Edits to an antibody Fv against a Roseivirga 2'-5' RNA ligase

The target is 2'-5' RNA ligase from Roseivirga, possibly a single domain of it: MISNSSIYYCLIVINPENQICQDIKAIKRSFKLKHGEYGGYGSTAHITLNREFLDGKELKKFINRLKEELSTYYTFDLHLNNYDFFFESNTFFVSIEESSHLANLQRLITTQLKMIKPISYLGRYRFSPHMTIGRTLSHRQFSEAYYEFERQVYSKKFRVNDIAILYSQIGDSHYESLYLPLKNEDWAVVY

The starting Fv, with heavy chain (HC) and light chain (LC) each numbered sequentially, is: VH: QVQLQQPGAELVKPGASVRLSCKASGYTYRLTVMYWVRQRPGQGLQSIGGIILKNGKTNFNERFKTKATLTVDKSSSIAYLQLNSLTSEDSAVYYCTRSDFPKPGVLGGYWGQGTLVTVSA VL: DIQMTQTTSSLSASLGDRVTISCRASQDVRDELNWYQQKPDGTVKLLIYYTNKLQSGVSSRFSGSGSGTDYSLTIKNLEQEDIATYFCQQTYSQPSTFGGGTKLEIK

The predicted pose of the binder on its target:
């Protein structure tokens, strides 16, 4: 249960299908065996849409607003397309092919966050869609990832049927997950 | 063979800006980085930041985010360090240095000779 | 930021001697430690990377060792050309940082 007075760190994410999770897990395991411990090894594959610190009252408001907005947002496909790197943070990731549906969903979520009162408006979350394999890599680890993967091919599609809100009370290592479905497409002819 | 060419000296007035160049020769990879390092008189080496030669993306030491701008002319492989609002505290030697692929973790594989910047009225 | 400390700021030794220059990190840098030579004319070159790997074209008189927070550069059979200031650099954490330098003089 979400406590009104508690402070939560919140992540809003898309989870890919199981095969993609397993593909990423295999890469992570191989990389750790070769190059040692690194940031992001322990997390499951996901695409982060936004993040914020919210008290429980505002988190409940956000969840309700987002449920309503997503009820009219149709499901869509994403295409994962090879590997890339953020130099500014030494982040190694799977790239996501440009998608207006993804961009619009991210803007919708950001708009809903602006309509509530966050404890710390992180606000300038710069959305650069990606699926992290490793973050905050050492300079050596980052160079190794670049050398091995910069010319490698990875191509997968998956359907985005829902988003997840992952939240954890400050000082707690445990995350709760809440899944919010998008609208299924109508196959009937519309007049 | 990698070589880095820098001008020897720049004399500038307080409050002005200066743009230092570093011309790289030799092969570059997609993620080859040119780093910039400052050395004030009688002091050690201080990282300013780096720029990927092929795409111009940068990473700055937080202390230099407002003082310095990094750019690159991708076609000529010339990297630039622009220093703004100069004061006497900016008088130093400024080195460019390049990563050494395929050697992971080598940020300073090749060094320019340095440019002496003197800020004087 | 990771602080890199070279407590010996200058060092005198004789031709043919063996010297060791120390470098301490404020936290574990997982062997991501490089050594540089800066000649009196200002020219800088890489000597050692990843603690103990010798850069191409560098004399085997130079060697590196260490782990965790404590690292060393060793120069054996000192020659006149070894007059320089020696800097360590960690590349484990951003921003990369350098030690204060150890100036080597030959008597």
């Amino acid at each position: 249960m979400i406590s009104n007075s508690s402070i939560y760190y919140c992540l809003i994410v898309i989870n890919p299908e199981n095969q993609i999770c397993q593909d990423i897990k295999a890469i992570k395991r191989s990389f750790k065996l070769k190059h040692g411990e690194y940031g992001g090894y322990g997390s499951t594959a996901h695409i982060t849409l936004n993040r914020e610190f919210l008290d429980g009252k505002e988190l409940k408001k956000f969840i309700n607003r987002l449920k309503e907005e997503l009820s009219t947002y149709y499901t869509f496909d994403l295409h994962l397309n090879n590997y890339d790197f953020f130099f500014e943070s030494n982040t190694f990731f799977v790239s996501i092919e440009e998608s207006s549906h993804l961009a619009n969903l991210q803007r919708l979520i950001t708009t809903q966050l602006k309509m509530i009162k966050p404890i710390s408006y992180l606000g300038r979350y710069r959305f650069s869609p990606h699926m992290t394999i490793g973050r905050t890599l050492s300079h050596r680890q980052f160079s190794e990832a670049y050398y091995e993967f910069e010319r490698q091919v990875y191509s997968k599609k998956f359907r985005v049927n829902d988003i997840a809100i992952l939240y954890s009370q400050i000082g707690d290592s445990h995350y709760e997950s809440l899944y919010l479905p998008l609208k299924n497409e109508d196959w009937a002819v519309v007049y | 063979q990698v070589q880095l060419q820098q001008p020897g000296a720049e004399l500038v007035k307080p409050g002005a800006s200066v743009r230092l160049s570093c011309k790289a020769s030799g092969y570059t990879y997609r993620l080859t980085v040119m780093y910039w390092v400052r050395q004030r008189p009688g002091q050690g080496l201080q990282s300013i930041g780096g720029i990927i030669l092929k795409n111009g993306k940068t990473n700055f030491n937080e202390r230099f985010k407002t003082k310095a701008t990094l750019t690159v002319d991708k076609s000529s492989s010339i990297a630039y360090l622009q220093l703004n609002s100069l004061t006497s505290e900016d008088s130093a030697v400024y080195y460019c240095t390049r990563s050494d692929f395929p050697k992971p973790g080598v940020l300073g594989g090749y060094w320019g000779q340095g440019t002496l910047v003197t800020v004087s009225a | 930021d990771i602080q890199m400390t070279q407590t010996t700021s200058s060092l005198s030794a004789s031709l043919g001697d063996r010297v060791t220059i120390s470098c301490r990190a404020s936290q574990d840098v997982r062997d991501e430690l490089n050594w540089y030579q800066q000649k009196p004319d200002g020219t800088v070159k890489l000597l050692i990377y990843y603690t103990n790997k010798l850069q191409s074209g560098v004399s085997s008189r130079f060697s590196g060792s260490g782990s965790g927070t404590d690292y060393s550069l060793t120069i054996k059979n000192l020659e006149q050309e070894d007059i320089a200031t020696y800097f360590c650099q960690q590349t484990y954490s951003q921003p990369s940082t350098f030690g204060g330098g150890t100036k080597l003089e030959i008597k």

Nothing here is measured, and all structures and outcomes are computed predictions.

With HC arginine 30 to isoleucine and HC threonine 58 to proline, the predicted association with the target deteriorates sharply. In the incumbent, still the starting design, HC Arg30 lies against target Tyr146 and forms a salt bridge with target Glu150, while HC Thr58 only grazes target Phe87 and Glu88. The variant cannot be placed reliably on the target. Isoleucine cannot make the salt bridge and proline may strain CDR-H2, so either could be responsible.

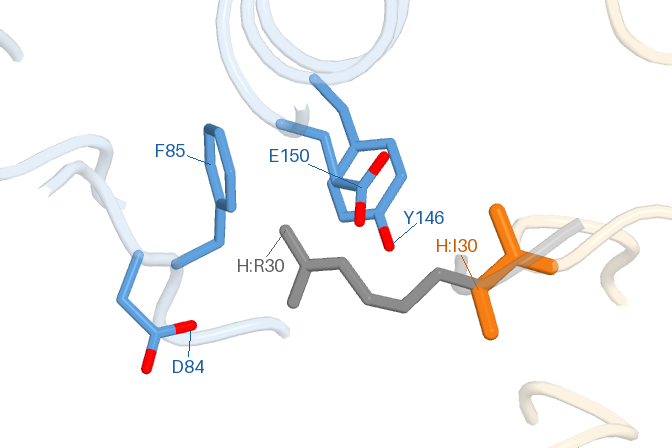
HC arginine 30 to isoleucine, with the old side chain in gray, the new one in orange, and target Asp84, Phe85, Tyr146 and Glu150 in blue. These views use one predicted model apiece and draw its polar contacts as dashes; a bond that most other predictions lack is treated as absent in the text.

The variant with HC tyrosine 35 to asparagine and LC tyrosine 50 to phenylalanine is predicted to perform far worse than the incumbent. HC Tyr35 sits at the edge of target Phe87 and His139, and LC Tyr50 rests against target Arg140. One edit removes a ring and the other a hydroxyl, but with the binding mode now uncertain, their costs cannot be separated.

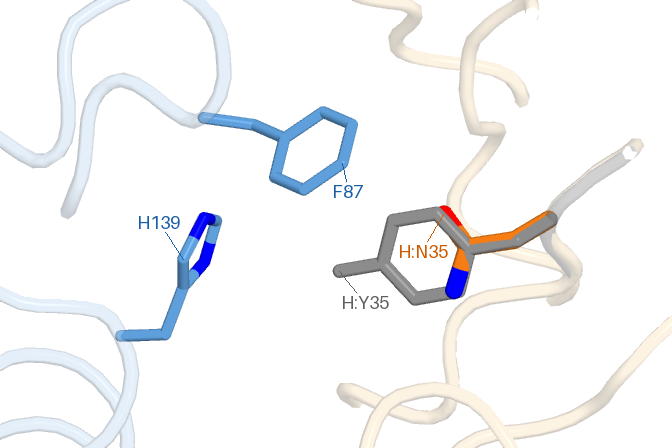
HC tyrosine 35 to asparagine, overlaid on the earlier pose, with target Phe87 and His139.

According to the prediction, HC tyrosine 27 to phenylalanine and HC asparagine 59 to lysine make the binder much worse at holding the target. HC Tyr27 has no lasting contact, whereas HC Asn59 nestles against target Phe87 and Glu88 and hydrogen-bonds to their backbone. No dependable pose emerges. A long lysine may fail to replace the short amide's bonds, although an indirect effect of the other edit remains possible.

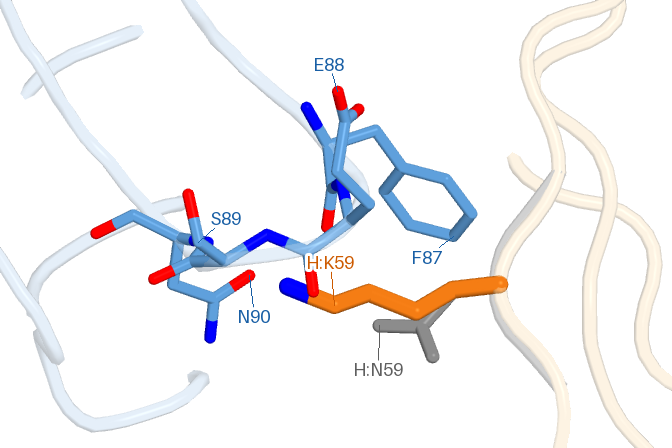
HC asparagine 59 to lysine, overlaid on the earlier pose, with target Phe87, Glu88, Ser89 and Asn90.

Taken alone, HC leucine 107 to glutamate may well give far weaker predicted binding than the incumbent. This CDR-H3 leucine leans on target His139, and the variant's placement is unresolved. The site probably suits a nonpolar side chain, since a carboxylate is costly to shield from water.

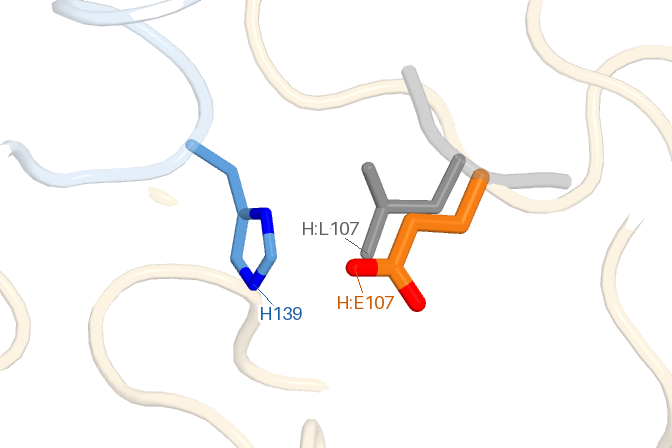
HC leucine 107 to glutamate, overlaid on the earlier pose, with target His139.

With HC tyrosine 29 to phenylalanine and LC tyrosine 50 to asparagine, the modelled association deteriorates greatly and no clear pose remains. HC Tyr29 makes no persistent contact, but asparagine gives up the ring that LC Tyr50 lays against target Arg140. Both replacements of LC Tyr50 accompany large losses, suggesting that the whole phenol matters, though neither is tested alone.

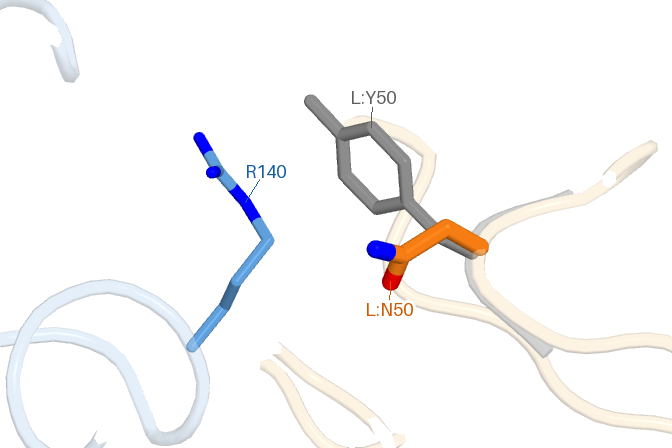
LC tyrosine 50 to asparagine, with target Arg140.

Against the target, the LC arginine 30 to histidine variant is predicted to perform worse than the incumbent. LC Arg30 only brushes target Gly36 and Glu37, yet the variant's position becomes uncertain. Histidine is shorter and mostly neutral, so it may forfeit a loose attraction to the glutamate.

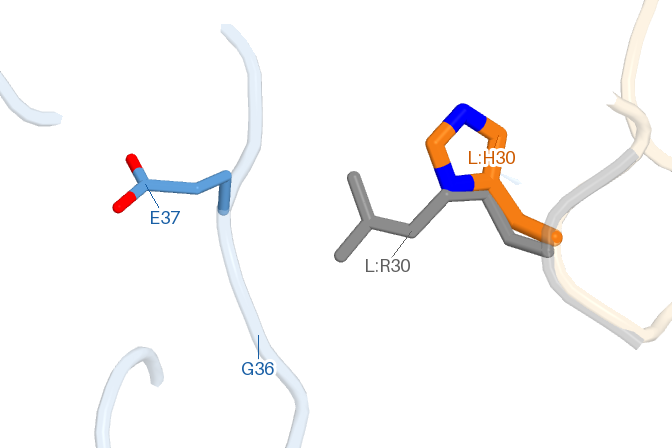
LC arginine 30 to histidine, overlaid on the earlier pose, with target Gly36 and Glu37.

According to the prediction, HC leucine 31 to isoleucine leaves the binder much worse at holding the target. HC Leu31 fits against target Phe142 and Tyr146, and its isomer yields no trustworthy complex. Shape probably matters as much as hydrophobicity here, because isoleucine branches closer to the backbone and may meet these rings poorly.

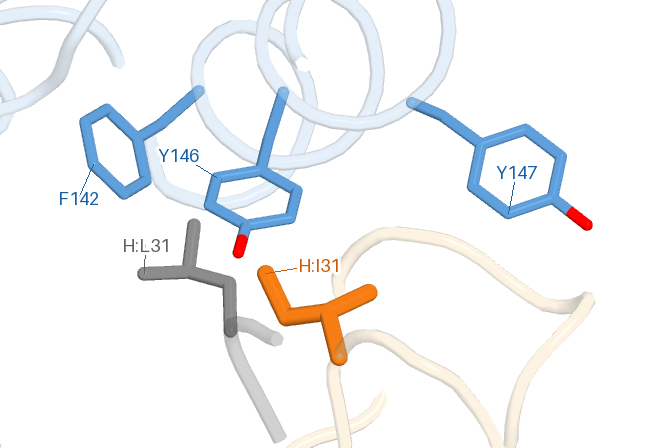
HC leucine 31 to isoleucine, with target Phe142, Tyr146 and Tyr147.

The LC serine 96 to lysine variant is expected to bind far less tightly than the incumbent. LC Ser96 just reaches target His139, and with lysine the Fv finds no settled position. A long, charged side chain may crowd the CDR-H3 and CDR-L3 residues gathered around that histidine.

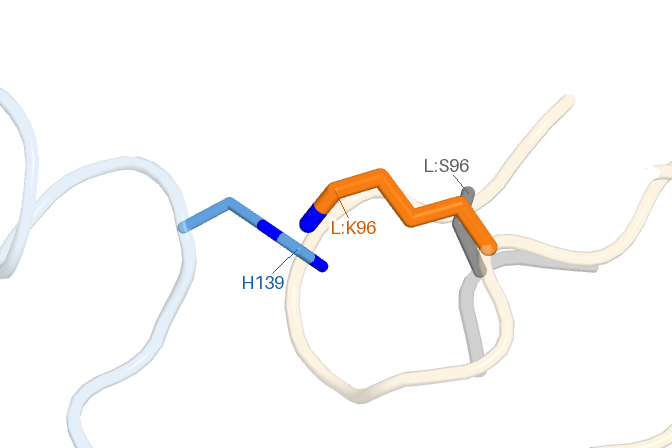
LC serine 96 to lysine, overlaid on the earlier pose, with target His139.

With LC threonine 91 to isoleucine, the predicted association improves, and this variant becomes the incumbent. LC Thr91 lies against target His139 and shares a backbone hydrogen bond with it, whereas LC Ile91 touches it only lightly. HC Arg30 moves from target Tyr146 to Tyr147 and the like-charged Arg151. HC Phe101 leaves target Tyr146, and HC Pro104 leaves target Arg140. The local contacts do not explain the gain, which may reflect a resettling of the loops.

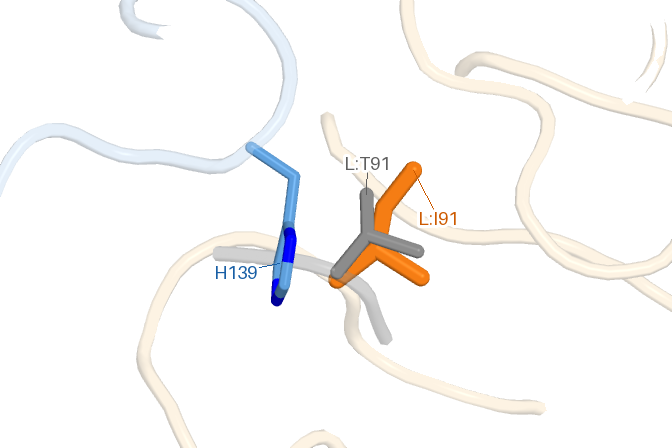
LC threonine 91 to isoleucine, with target His139.

The variant with HC valine 33 to isoleucine and LC leucine 33 to valine is predicted to outperform the incumbent, and both edits are kept. HC Ile33 meets target Phe87 as the valine does, and its extra carbon may cover the ring more fully. Neither residue at LC position 33 engages the target consistently, but an internal contribution cannot be excluded.

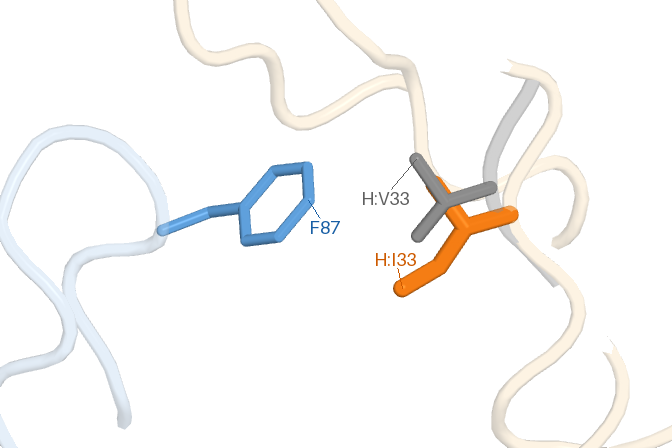
HC valine 33 to isoleucine, with target Phe87.

According to the prediction, HC arginine 30 to glutamine and HC isoleucine 33 to leucine make the binder much worse at holding the target, with no reliable pose. In the incumbent, HC Arg30 pairs with target Glu150, hydrogen-bonds to the backbone of target Tyr147, and lies along Tyr147 and Arg151. Glutamine lacks its charge and reach, while leucine at HC position 33 changes the shape offered to target Phe87. Either or both could matter.

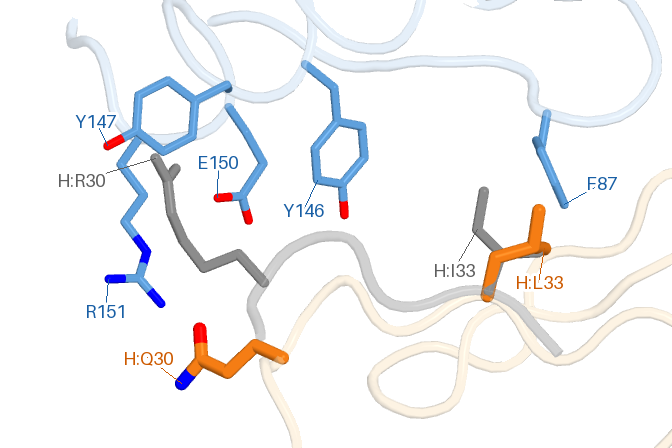
HC arginine 30 to glutamine and HC isoleucine 33 to leucine, overlaid on the earlier pose, with target Phe87, Tyr146, Tyr147, Glu150 and Arg151.

Taken together, HC threonine 58 to histidine and LC lysine 53 to arginine are expected to give much looser binding than the incumbent. HC His58 retains the threonine's faint contact with target Glu88 but not with Phe87. LC Arg53 brings positive charge close to target Arg140, which the lysine only skims. The Fv shifts, separating HC Lys57 from target Phe87 and HC Phe101 from target Tyr147, and breaking the backbone hydrogen bond between LC Tyr92 and target His139. Repulsion may contribute, but neither edit is isolated.

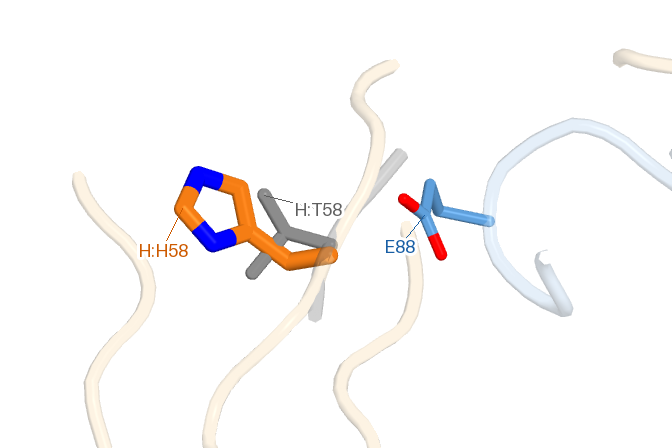
HC threonine 58 to histidine, with the old binder overlaid on the new pose and target Glu88 drawn.

With HC arginine 30 to threonine and HC phenylalanine 101 to glutamate, the computed association deteriorates steeply and the docking becomes indeterminate. Threonine cannot form the salt bridge to target Glu150, and glutamate puts a charge where HC Phe101 meets the ring of target Tyr147. Both edits remove contacts with the same helix, so their effects may compound.

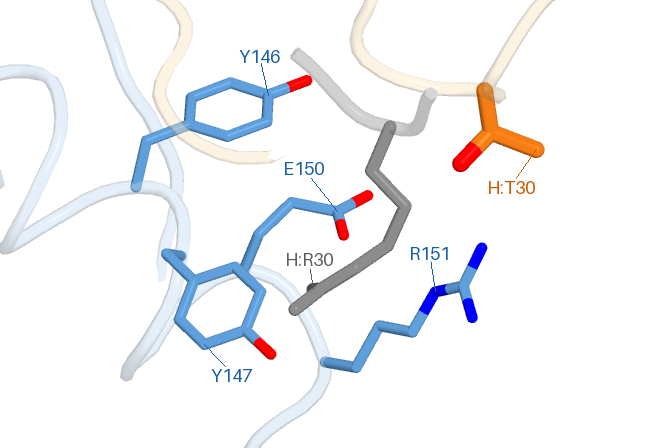
HC arginine 30 to threonine, overlaid on the earlier pose, with target Tyr146, Tyr147, Glu150 and Arg151.

The variant with HC serine 99 to valine and HC leucine 107 to isoleucine is predicted to perform far better than the incumbent, and replaces it. Neither new residue holds a stable contact with the target, and the light touch of HC Leu107 on target His139 disappears. Instead, HC Tyr35 hydrogen-bonds to that histidine, HC Phe101 moves onto it from target Tyr147, and the backbone of HC Gly105 bonds to target Glu144. HC Lys57 leaves target Phe87. The two branched, nonpolar residues may together reshape CDR-H3 so that its neighbors fit better.

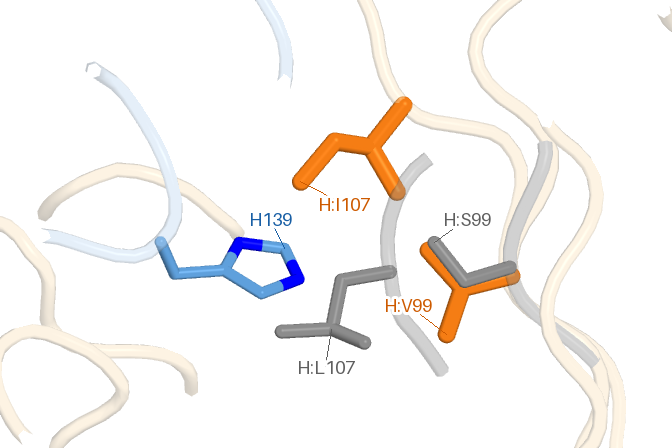
HC leucine 107 to isoleucine and HC serine 99 to valine, with the old binder overlaid on the new pose and target His139 drawn.

According to the prediction, HC arginine 30 to threonine and HC leucine 31 to phenylalanine make the binder much worse at holding the target, leaving its placement in doubt. Threonine again gives up the salt bridge to target Glu150, and phenylalanine may be too bulky where HC Leu31 meets target Ser143 and Tyr146. Every variant lacking HC Arg30 fares badly, although each carries a second edit.

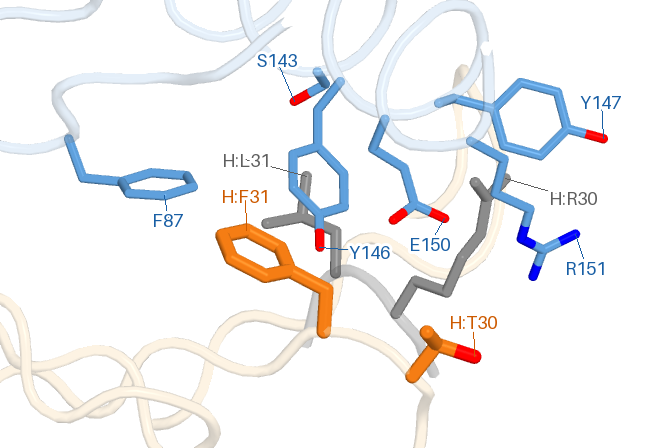
HC arginine 30 to threonine and HC leucine 31 to phenylalanine, with target Phe87, Ser143, Tyr146, Tyr147, Glu150 and Arg151.

The best design overall carries HC Ile33, Val99 and Ile107 with LC Val33 and Ile91. It is predicted to be far better than the start, with a confidently modelled interface.

Its sequence is: VH: QVQLQQPGAELVKPGASVRLSCKASGYTYRLTIMYWVRQRPGQGLQSIGGIILKNGKTNFNERFKTKATLTVDKSSSIAYLQLNSLTSEDSAVYYCTRVDFPKPGVIGGYWGQGTLVTVSA VL: DIQMTQTTSSLSASLGDRVTISCRASQDVRDEVNWYQQKPDGTVKLLIYYTNKLQSGVSSRFSGSGSGTDYSLTIKNLEQEDIATYFCQQIYSQPSTFGGGTKLEIK

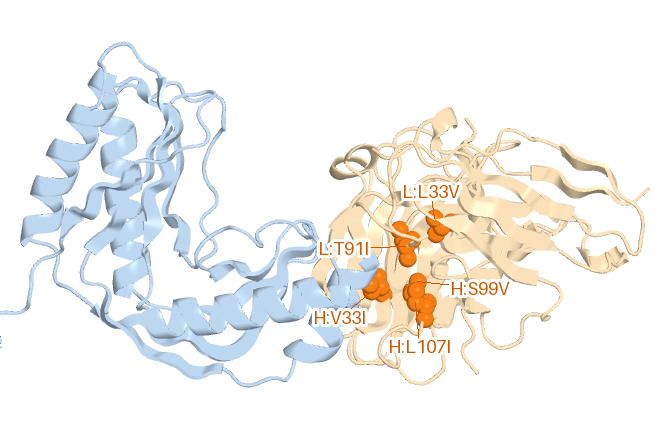
The final complex, with the target in pale blue, the binder in pale orange and the side chains that differ from the start as orange spheres.

The predictions favor a close, mostly uncharged enclosure around target His139. HC Tyr35 supplies a hydrogen bond and HC Phe101 an aromatic surface, while LC Ile91, which regains close contact in the final model, and LC Tyr92 bond through their backbones. Nonpolar, branched residues at HC positions 99 and 107 appear to support this arrangement. Beside it, LC Glu32 hydrogen-bonds to target Ser138 and the backbone of His139 and Arg140, and LC Tyr50 covers Arg140.

Along the target helix, the models prefer a long cation at HC position 30 for target Glu150 and leucine at HC position 31 for target Ser143 and Tyr146. Target Phe87 takes aliphatic side chains, HC Ile33 and Ile52, with the amides of HC Asn59 and LC Gln94 nearby. At the margins, HC Lys57 pairs with target Asp84 and LC Arg30 reaches target Glu37.

Single edits argue against glutamate at HC position 107, lysine at LC position 96, isoleucine at HC position 31 and histidine at LC position 30. On the weaker evidence of paired edits, the predictions also favor leaving HC Arg30, Tyr35, Thr58, Asn59 and Phe101 and LC Tyr50 unchanged.